# A two-helix minibinder against an ESAT-6-like protein

The surface this binder covered was a long, mostly hydrophobic face formed by the helices of an ESAT-6-like protein from Novacetimonas. The 64-residue minibinder laid two helices of its own along it. Every structure and outcome described here was computed, and none was measured.

Target sequence: MIDTTALIGVLNDYDAALLRSREAIQAAFEQLEQSWTMFATVYSGQAAEQFADMFNASVLKMRECNEAMDAIQKALQVRIEVLTRLDTAGAGI

Starting binder: SSKAKKLRAIRRLIRSLDRLIDAVEELIEIIRDNDDPVEIAEELVEELEMFVKPAKKFKKKLEA

Folding the sequences together gives this model.
């Protein structure tokens, strides 16, 4: 049995966990980009081109994942706002 | 040396890729552990797994 206040707390905790994970992914991806830049300065030839294709595909997919994550967090924020207003309105009635 | 530079560069790339894979897998677990009221979360998990699988293949190729 969860009241509205407890549900708002759960959704806020989930949103916070998603944000922390998103920040960790961004930091790890920035480190990967730096490591890639160094790798690209010392490797050349067909092997380096194959790795470049795989890296570029990773960049594109990560951008798509970030857009989807942003959409989830916005939806959570809207739901939290709605529940908060219902919780406040119910207290007034 | 040039050989030492190349070894350091590839090891750094492997570590960075491994850290990213781990971070993405942690996100998948967070999403799956919350009974998400947002229907798009299942599509996101699928997209994240479509990242993880090729990324692990990339790491494996670097390790060879």
């Amino acid at each position: 049995m969860i009241d509205t206040t407890a549900l708002i707390g759960v959704l806020n905790d989930y949103d916070a966990a998603l944000l922390r994970s998103r920040e960790a992914i961004q930091a790890a991806f920035e480190q990967l980009e730096q490591s890639w830049t160094m790798f690209a300065t010392v490797y050349s030839g067909q092997a380096a081109e194959q790795f470049a294709d795989m890296f570029n595909a990773s960049v594109l997919k990560m951008r798509e994942c970030n857009e989807a994550m942003d959409a989830i967090q916005k939806a959570l924020q809207v739901r939290i706002e709605v529940l908060t207003r219902l919780d406040t309105a119910g207290a007034g009635i | 040396s040039s050989k030492a530079k190349k070894l350091r560069a590839i090891r750094r790339l492997i570590r960075s890729l491994d850290r990213l894979i781990d971070a993405v897998e942690e996100l998948i677990e967070i999403i799956r552990d919350n009974d998400d009221p947002v229907e798009i979360a299942e599509e996101l998990v699928e997209e994240l797994e479509m990242f993880v699988k090729p990324a692990k293949k990339f790491k494996k190729k670097l390790e060879a």

Binder helix 1 ran from the target's V42 and Y43, past S35, L32 and I25, to Y14. After a loop, helix 2 returned along the target's I72, C65 and M62 to F51. Each variant was compared with the template, meaning the best design up to that point.

## Helix 1 along target S21 to M38

R12K shortened a binder arginine that had packed against target M38 and made a backbone hydrogen bond with S35. The prediction was essentially unchanged, and the template stayed. The lysine only grazed S35, which suggested that the arginine's contacts contributed little.

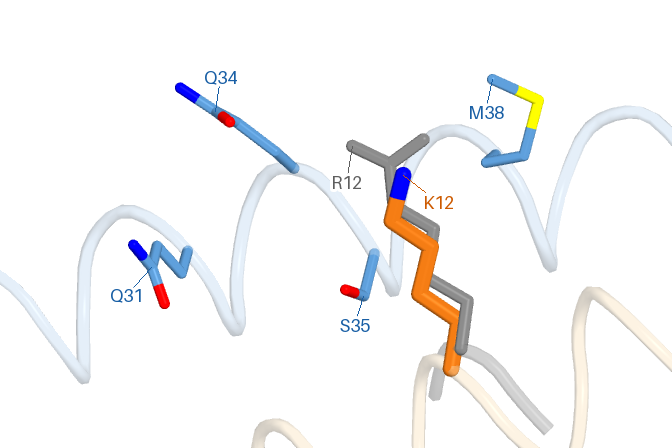
R12K near target Q31, Q34, S35 and M38, with the old side chain in gray, the new one in orange and target residues in blue. The close-ups each come from a single predicted structure, whose polar contacts are dashed; the description keeps to bonds found in a majority of the models.

L27Y replaced a helix 1 leucine that had rested on target S21, I25 and M69. It brought a predicted gain and became the template. The tyrosine kept those partners and also reached target L18 and R22, while binder I30 picked up L18 and binder P37 met L11. The larger ring probably filled space that leucine had left open, and its hydroxyl may have suited the site's partly polar edge.

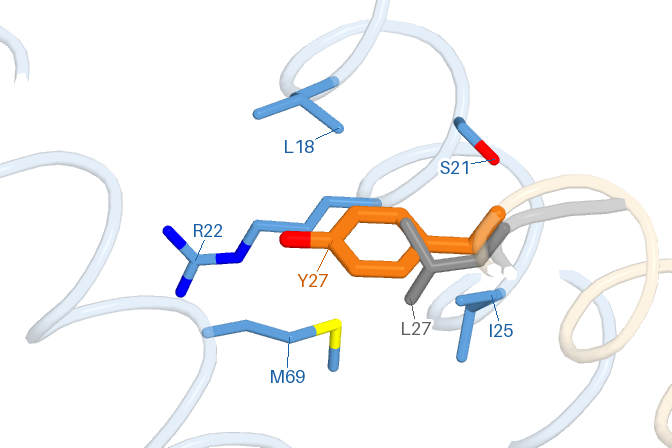
L27Y among target L18, S21, R22, I25 and M69.

S16D put a negative charge in place of a binder serine that had touched target L32 and hydrogen-bonded to S35. The result was level with the template, so the change was dropped. Aspartate kept both interactions and added packing on target Q31 and S35, although binder K6 and I10 lost contacts with target Y43. This spot seemed exposed enough to accept a charge.

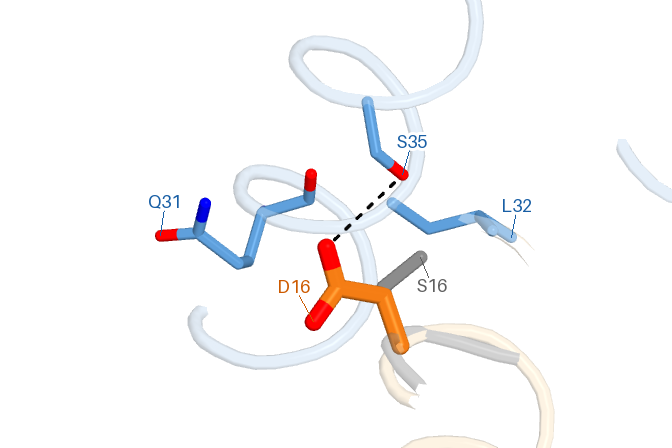
S16D beside target Q31, L32 and S35.

## Helix 2 and its neighbors

P54I changed a proline within binder helix 2 that had no steady contact with the target. A predicted gain followed, and the isoleucine was carried forward. It packed on target F51 and M54, and helix 2 lay in a different register, shifted along the target toward Y43. Isoleucine offered a hydrophobic side chain and restored the backbone NH that proline lacks, so better packing and a more regular helix may both have helped.

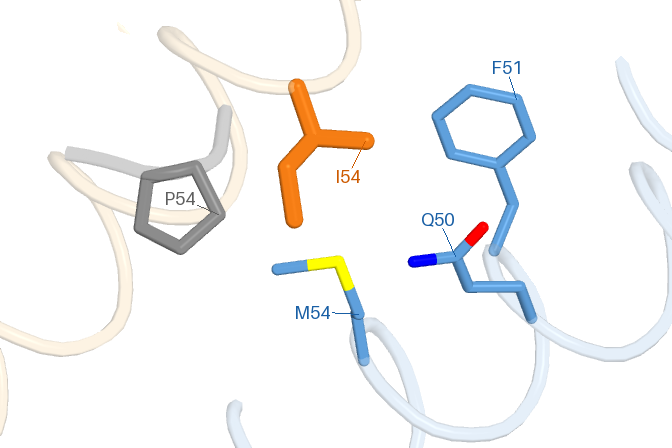
P54I near target Q50, F51 and M54, with the old binder superposed on the new pose.

S16N/M50P altered the binder serine next to target L32 and S35, together with a helix 2 methionine that had packed on target M54. The pair gave a predicted loss and was set aside. N16 hydrogen-bonded to target S35 and the backbone of Q31, whereas P50 only brushed target K61. A proline in mid-helix was the likelier culprit, especially as aspartate had been tolerated at 16, but neither change was tested alone.

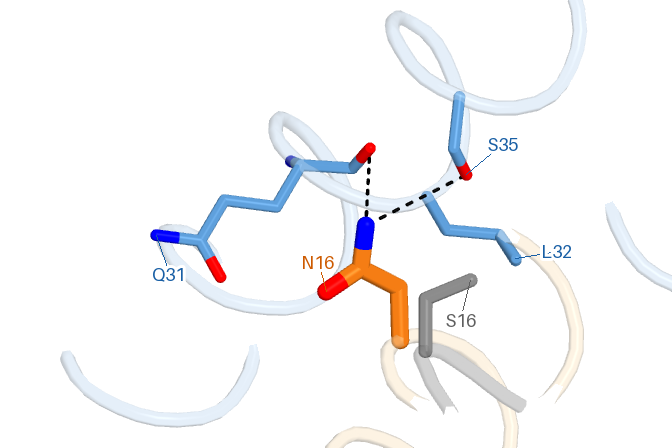
S16N beside target Q31, L32 and S35.

L44N/F51N made two hydrophobic helix 2 residues polar. Binder L44 had lain on target K61, M62 and C65, and binder F51 on the target's F51, M54 and F55. There was no clear predicted gain or loss, and the template stood. N44 now met target A68 and I72, and N51 met target K61 and C65, close to the starting register. Helix 2 apparently had more than one way to lie, though the contacts did not explain why losing so much hydrophobic surface cost so little.

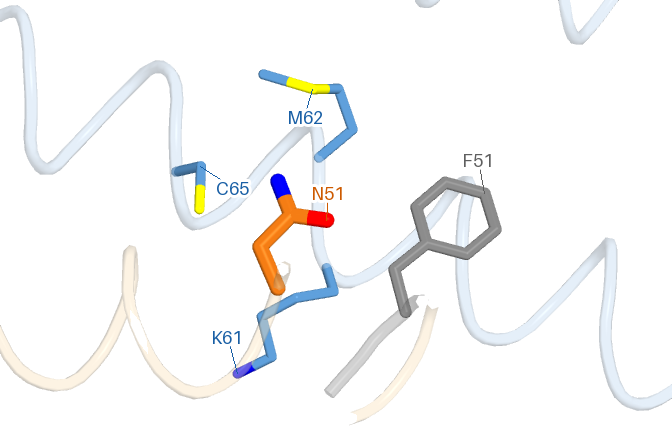
F51N near target K61, M62 and C65, with the old binder superposed on the new pose.

F58A removed a ring from late in binder helix 2, where it had covered target Y43, A47 and F51. This was a predicted loss, so phenylalanine remained. Alanine reached only target F51. A methyl group was probably too small to cover this aromatic end of the target face.

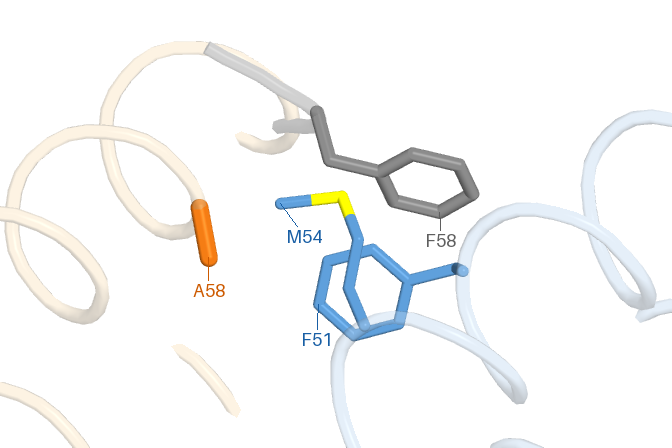
F58A near target F51 and M54, with the old binder superposed on the new pose.

L44V/L62A trimmed two helix 2 leucines. Binder L44 had packed on target K61, M62 and C65, while binder L62 had scarcely reached Y43. Together they produced a predicted gain and formed the new template. V44 settled on target A68 and I72, again near the starting register, and A62 lightly touched target F51. On helix 1, binder L20 added a contact with target L32 and Y27 one with R22. The smaller side chains may have let both helices seat better, but the credit could not be divided. Register alone was an unlikely explanation, since N44 had reached the same partners without a gain.

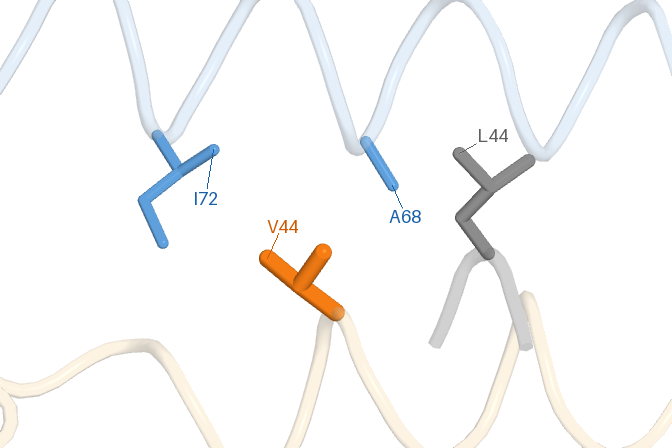
L44V against target A68 and I72, with the old binder superposed on the new pose.

## Helix 1 from target Y43 to Y14

K6R exchanged a lysine near the start of the binder, which had packed on target V42 and Y43 and made a backbone hydrogen bond with Y43. The prediction held steady, and lysine was retained. Arginine kept the packing without the hydrogen bond. Either long side chain seemed able to supply the nonpolar stem that lay over these residues.

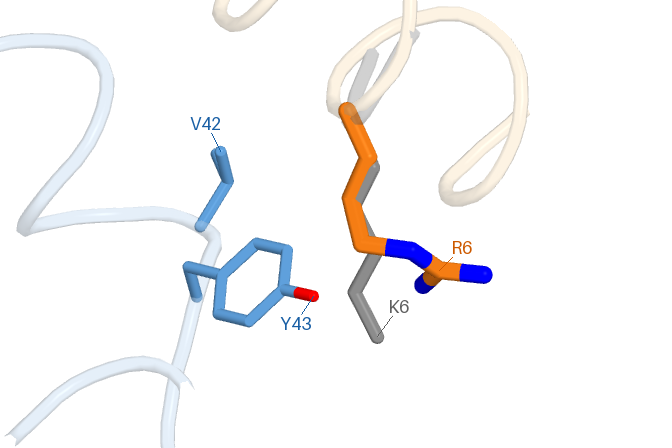
K6R beside target V42 and Y43.

R12I substituted a branched hydrophobic residue for the binder arginine, which in this template packed on and hydrogen-bonded to target S35. It made no appreciable difference and was not adopted. Isoleucine packed on target S35 and M38 without hydrogen bonds. As with lysine earlier, arginine's particular interactions appeared dispensable.

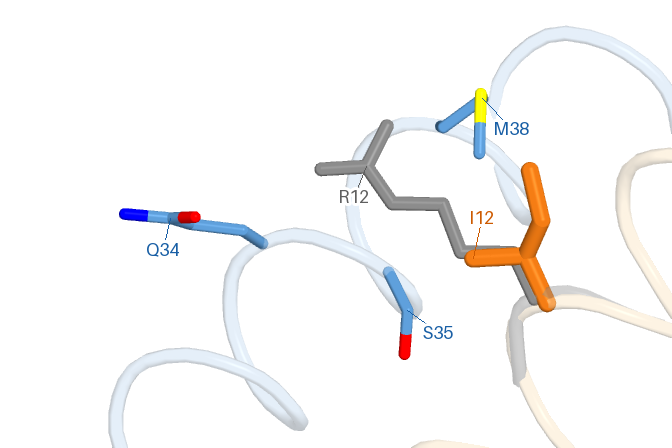
R12I near target Q34, S35 and M38.

S16D/E26D placed aspartates at two helix 1 positions, where binder S16 had packed on target L32 and E26 had just reached S21. The variant came out about even, leaving the template in place. D16 packed on target Q31 and L32 and hydrogen-bonded to S35, while binder R12 lost its hydrogen bonds to that same serine. D26 remained marginal. One polar contact may simply have replaced another.

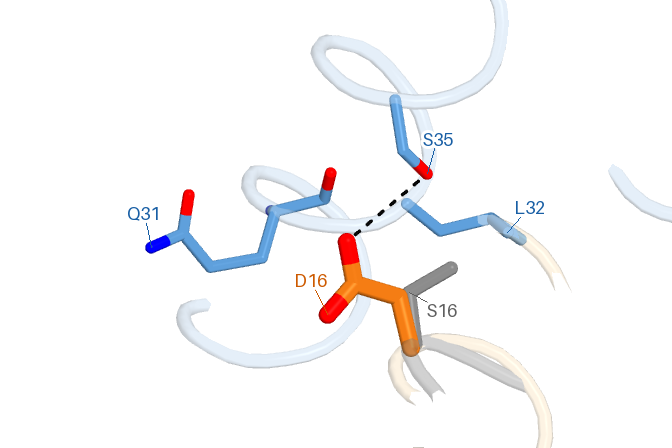
S16D beside target Q31, L32 and S35.

R12E/I31M reversed the charge of the binder residue bonded to target S35 and replaced an isoleucine, late in helix 1, that had packed on target I72. The predicted loss was large, and the pair was discarded. The binder shifted, with M31 now against target L18 and E12 keeping only a backbone hydrogen bond with S35. Binder L20, N34 and P37 lost their contacts with target L32, Y14 and L11, respectively. The earlier tolerance at 12 cast suspicion on M31, but a negative charge at 12 had never been tried alone and could also have been responsible.

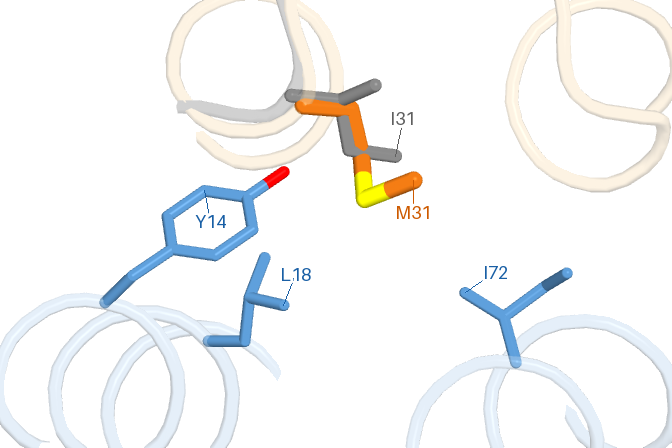
I31M among target Y14, L18 and I72.

E26D, on its own, shortened the binder glutamate that had skimmed target S21. Neither a gain nor a loss was predicted, and the template was kept. Aspartate made the same faint contact, consistent with a position on the rim of the interface.

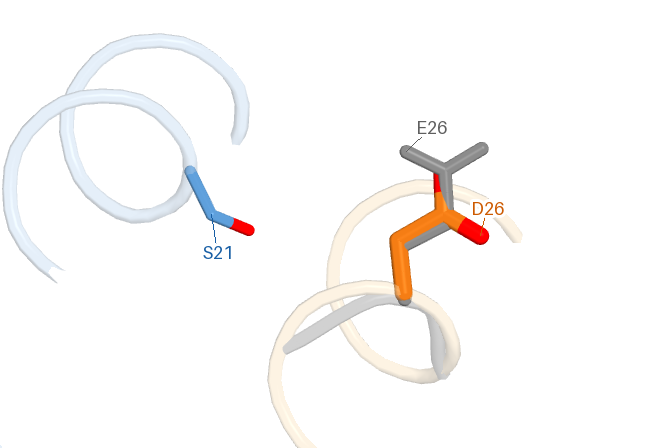
E26D near target S21.

L13K/I30M changed hydrophobic residues toward opposite ends of helix 1. Binder L13 had packed on target S35 and F39, and I30 on target Y14, A17 and L18. A large predicted loss ruled the variant out. The binder could no longer be placed with confidence, so there were no reliable new contacts to read. Forcing a charged lysine against target F39 was a plausible cause, although the more flexible methionine may also have fitted its site poorly.

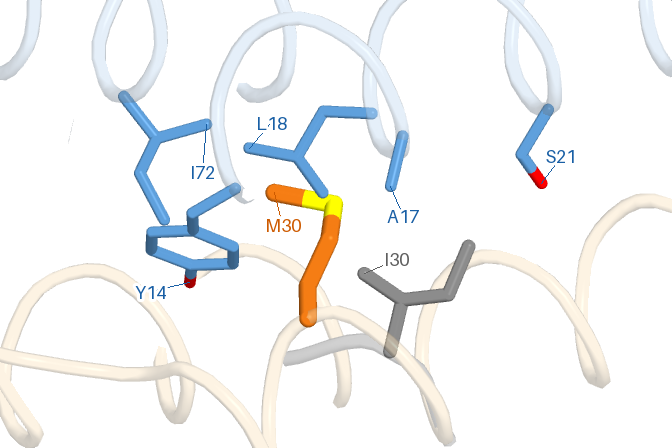
I30M near target Y14, A17, L18, S21 and I72, with the variant superposed on the template's pose.

A9R/I31V enlarged a binder alanine that had lightly touched target M38 and F39, and shortened the binder isoleucine on target I72. This too ended in a large predicted loss, and neither change was kept. The binder took a different pose, in which R9 had no steady partner and V31 lay on target I25. Arginine may have been too bulky for its place, or valine too short to hold I72. Both variants that altered I31 had moved the binder, but each carried a second change.

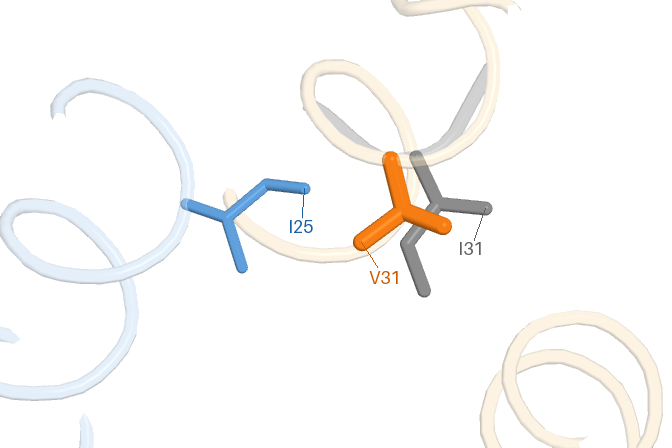
I31V near target I25, with the old binder superposed on the new pose.

## The edges near target S35, K61 and I25

S16D returned as a single change to the current template, where the binder serine packed on target L32. The prediction again stayed level, and so did the choice of template. Aspartate contacted target Q31, L32 and S35 and hydrogen-bonded to S35, while binder R12 gave up its bonds there. This supported the idea that positions 12 and 16 traded one partner between them.

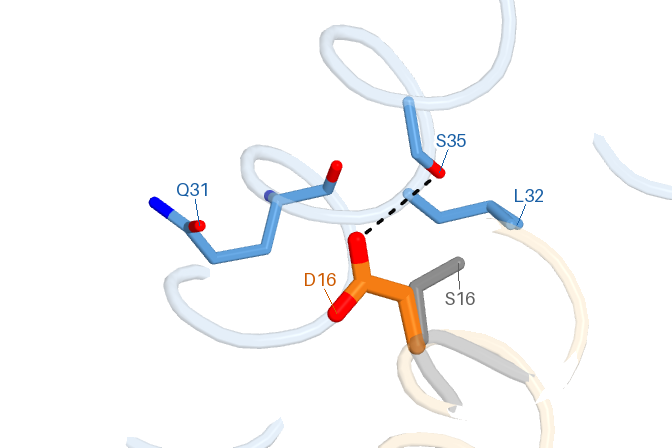
S16D beside target Q31, L32 and S35.

M50D introduced an acid in place of the helix 2 methionine that now packed on target K61. It left the prediction much as it was and was not carried forward. Aspartate kept the packing and formed a salt bridge with that lysine. Exposed charge pairs often yield little because water competes for both partners, which may have been the case here.

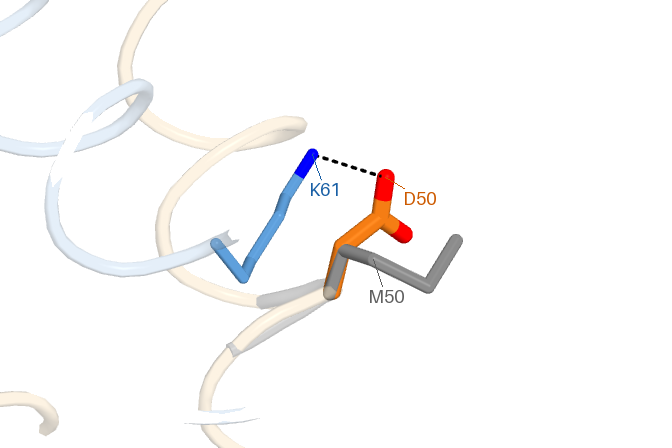
M50D beside target K61.

A23V/E26M added hydrophobic surface to helix 1, where binder A23 had packed on target I25 and E26 had hardly met S21. No predicted advantage emerged, and the template stood. V23 touched target A24 as well as I25, and M26 stayed peripheral, while binder R12 and Y27 each lost a hydrogen bond, to target S35 and S21 respectively. The extra bulk seemed to fit without filling any important space.

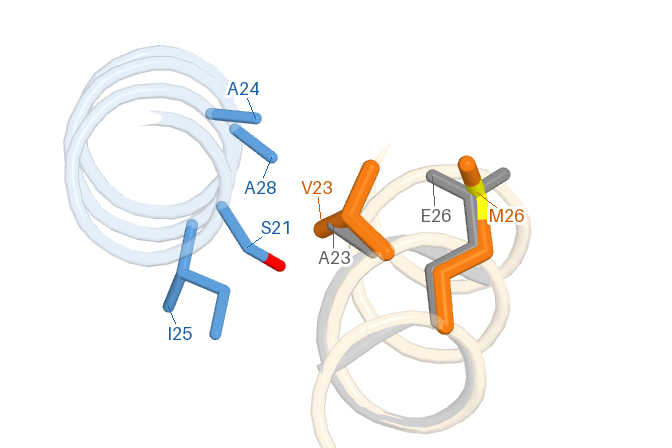
A23V/E26M near target S21, A24, I25 and A28.

## The interface as a whole

The best design was L27Y/L44V/P54I/L62A. It showed a large predicted gain over the starting binder, and its modelled interface was confident.

Final binder: SSKAKKLRAIRRLIRSLDRLIDAVEEYIEIIRDNDDPVEIAEEVVEELEMFVKIAKKFKKKAEA

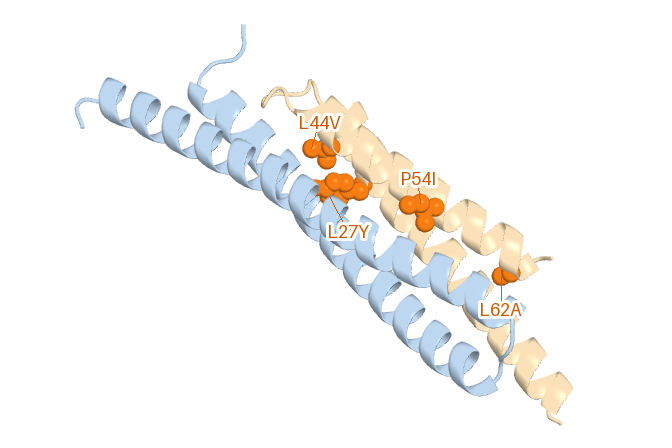
The final complex, with the target in pale blue, the binder in pale orange and the side chains that differ from the start as orange spheres.

The predictions favored continuous hydrophobic coverage from both binder helices. On helix 1, binder I10 and L13 covered target F39, L17 and L20 covered L32, and A23 and V24 covered I25. Position 27 did better with tyrosine than leucine, spanning target L18, S21, R22, I25 and M69. Binder I30 and I31 met target Y14, L18 and I72, and loop residues P37 and V38 extended the cover to target L11 and L76.

On helix 2, the predictions favored isoleucine over proline at 54 and an aromatic ring over alanine at 58, which finally lay on target W36, F51, M54 and F55. Valine at 44, against target A68 and I72, was favored together with alanine at 62. Binder L48 and F51 filled the stretch around target M62, C65 and M69, although asparagines at 44 and 51 had been tolerated in an earlier template.

Binder positions 6, 12, 16, 26 and 50 accepted some substitutions, but new hydrogen bonds or a salt bridge along these edges brought no predicted gain. The predictions argued against shrinking binder F58 and, less certainly because the changes came in pairs, against proline at 50, a charge at 13, bulk at 9, and replacing the isoleucines at 30 and 31.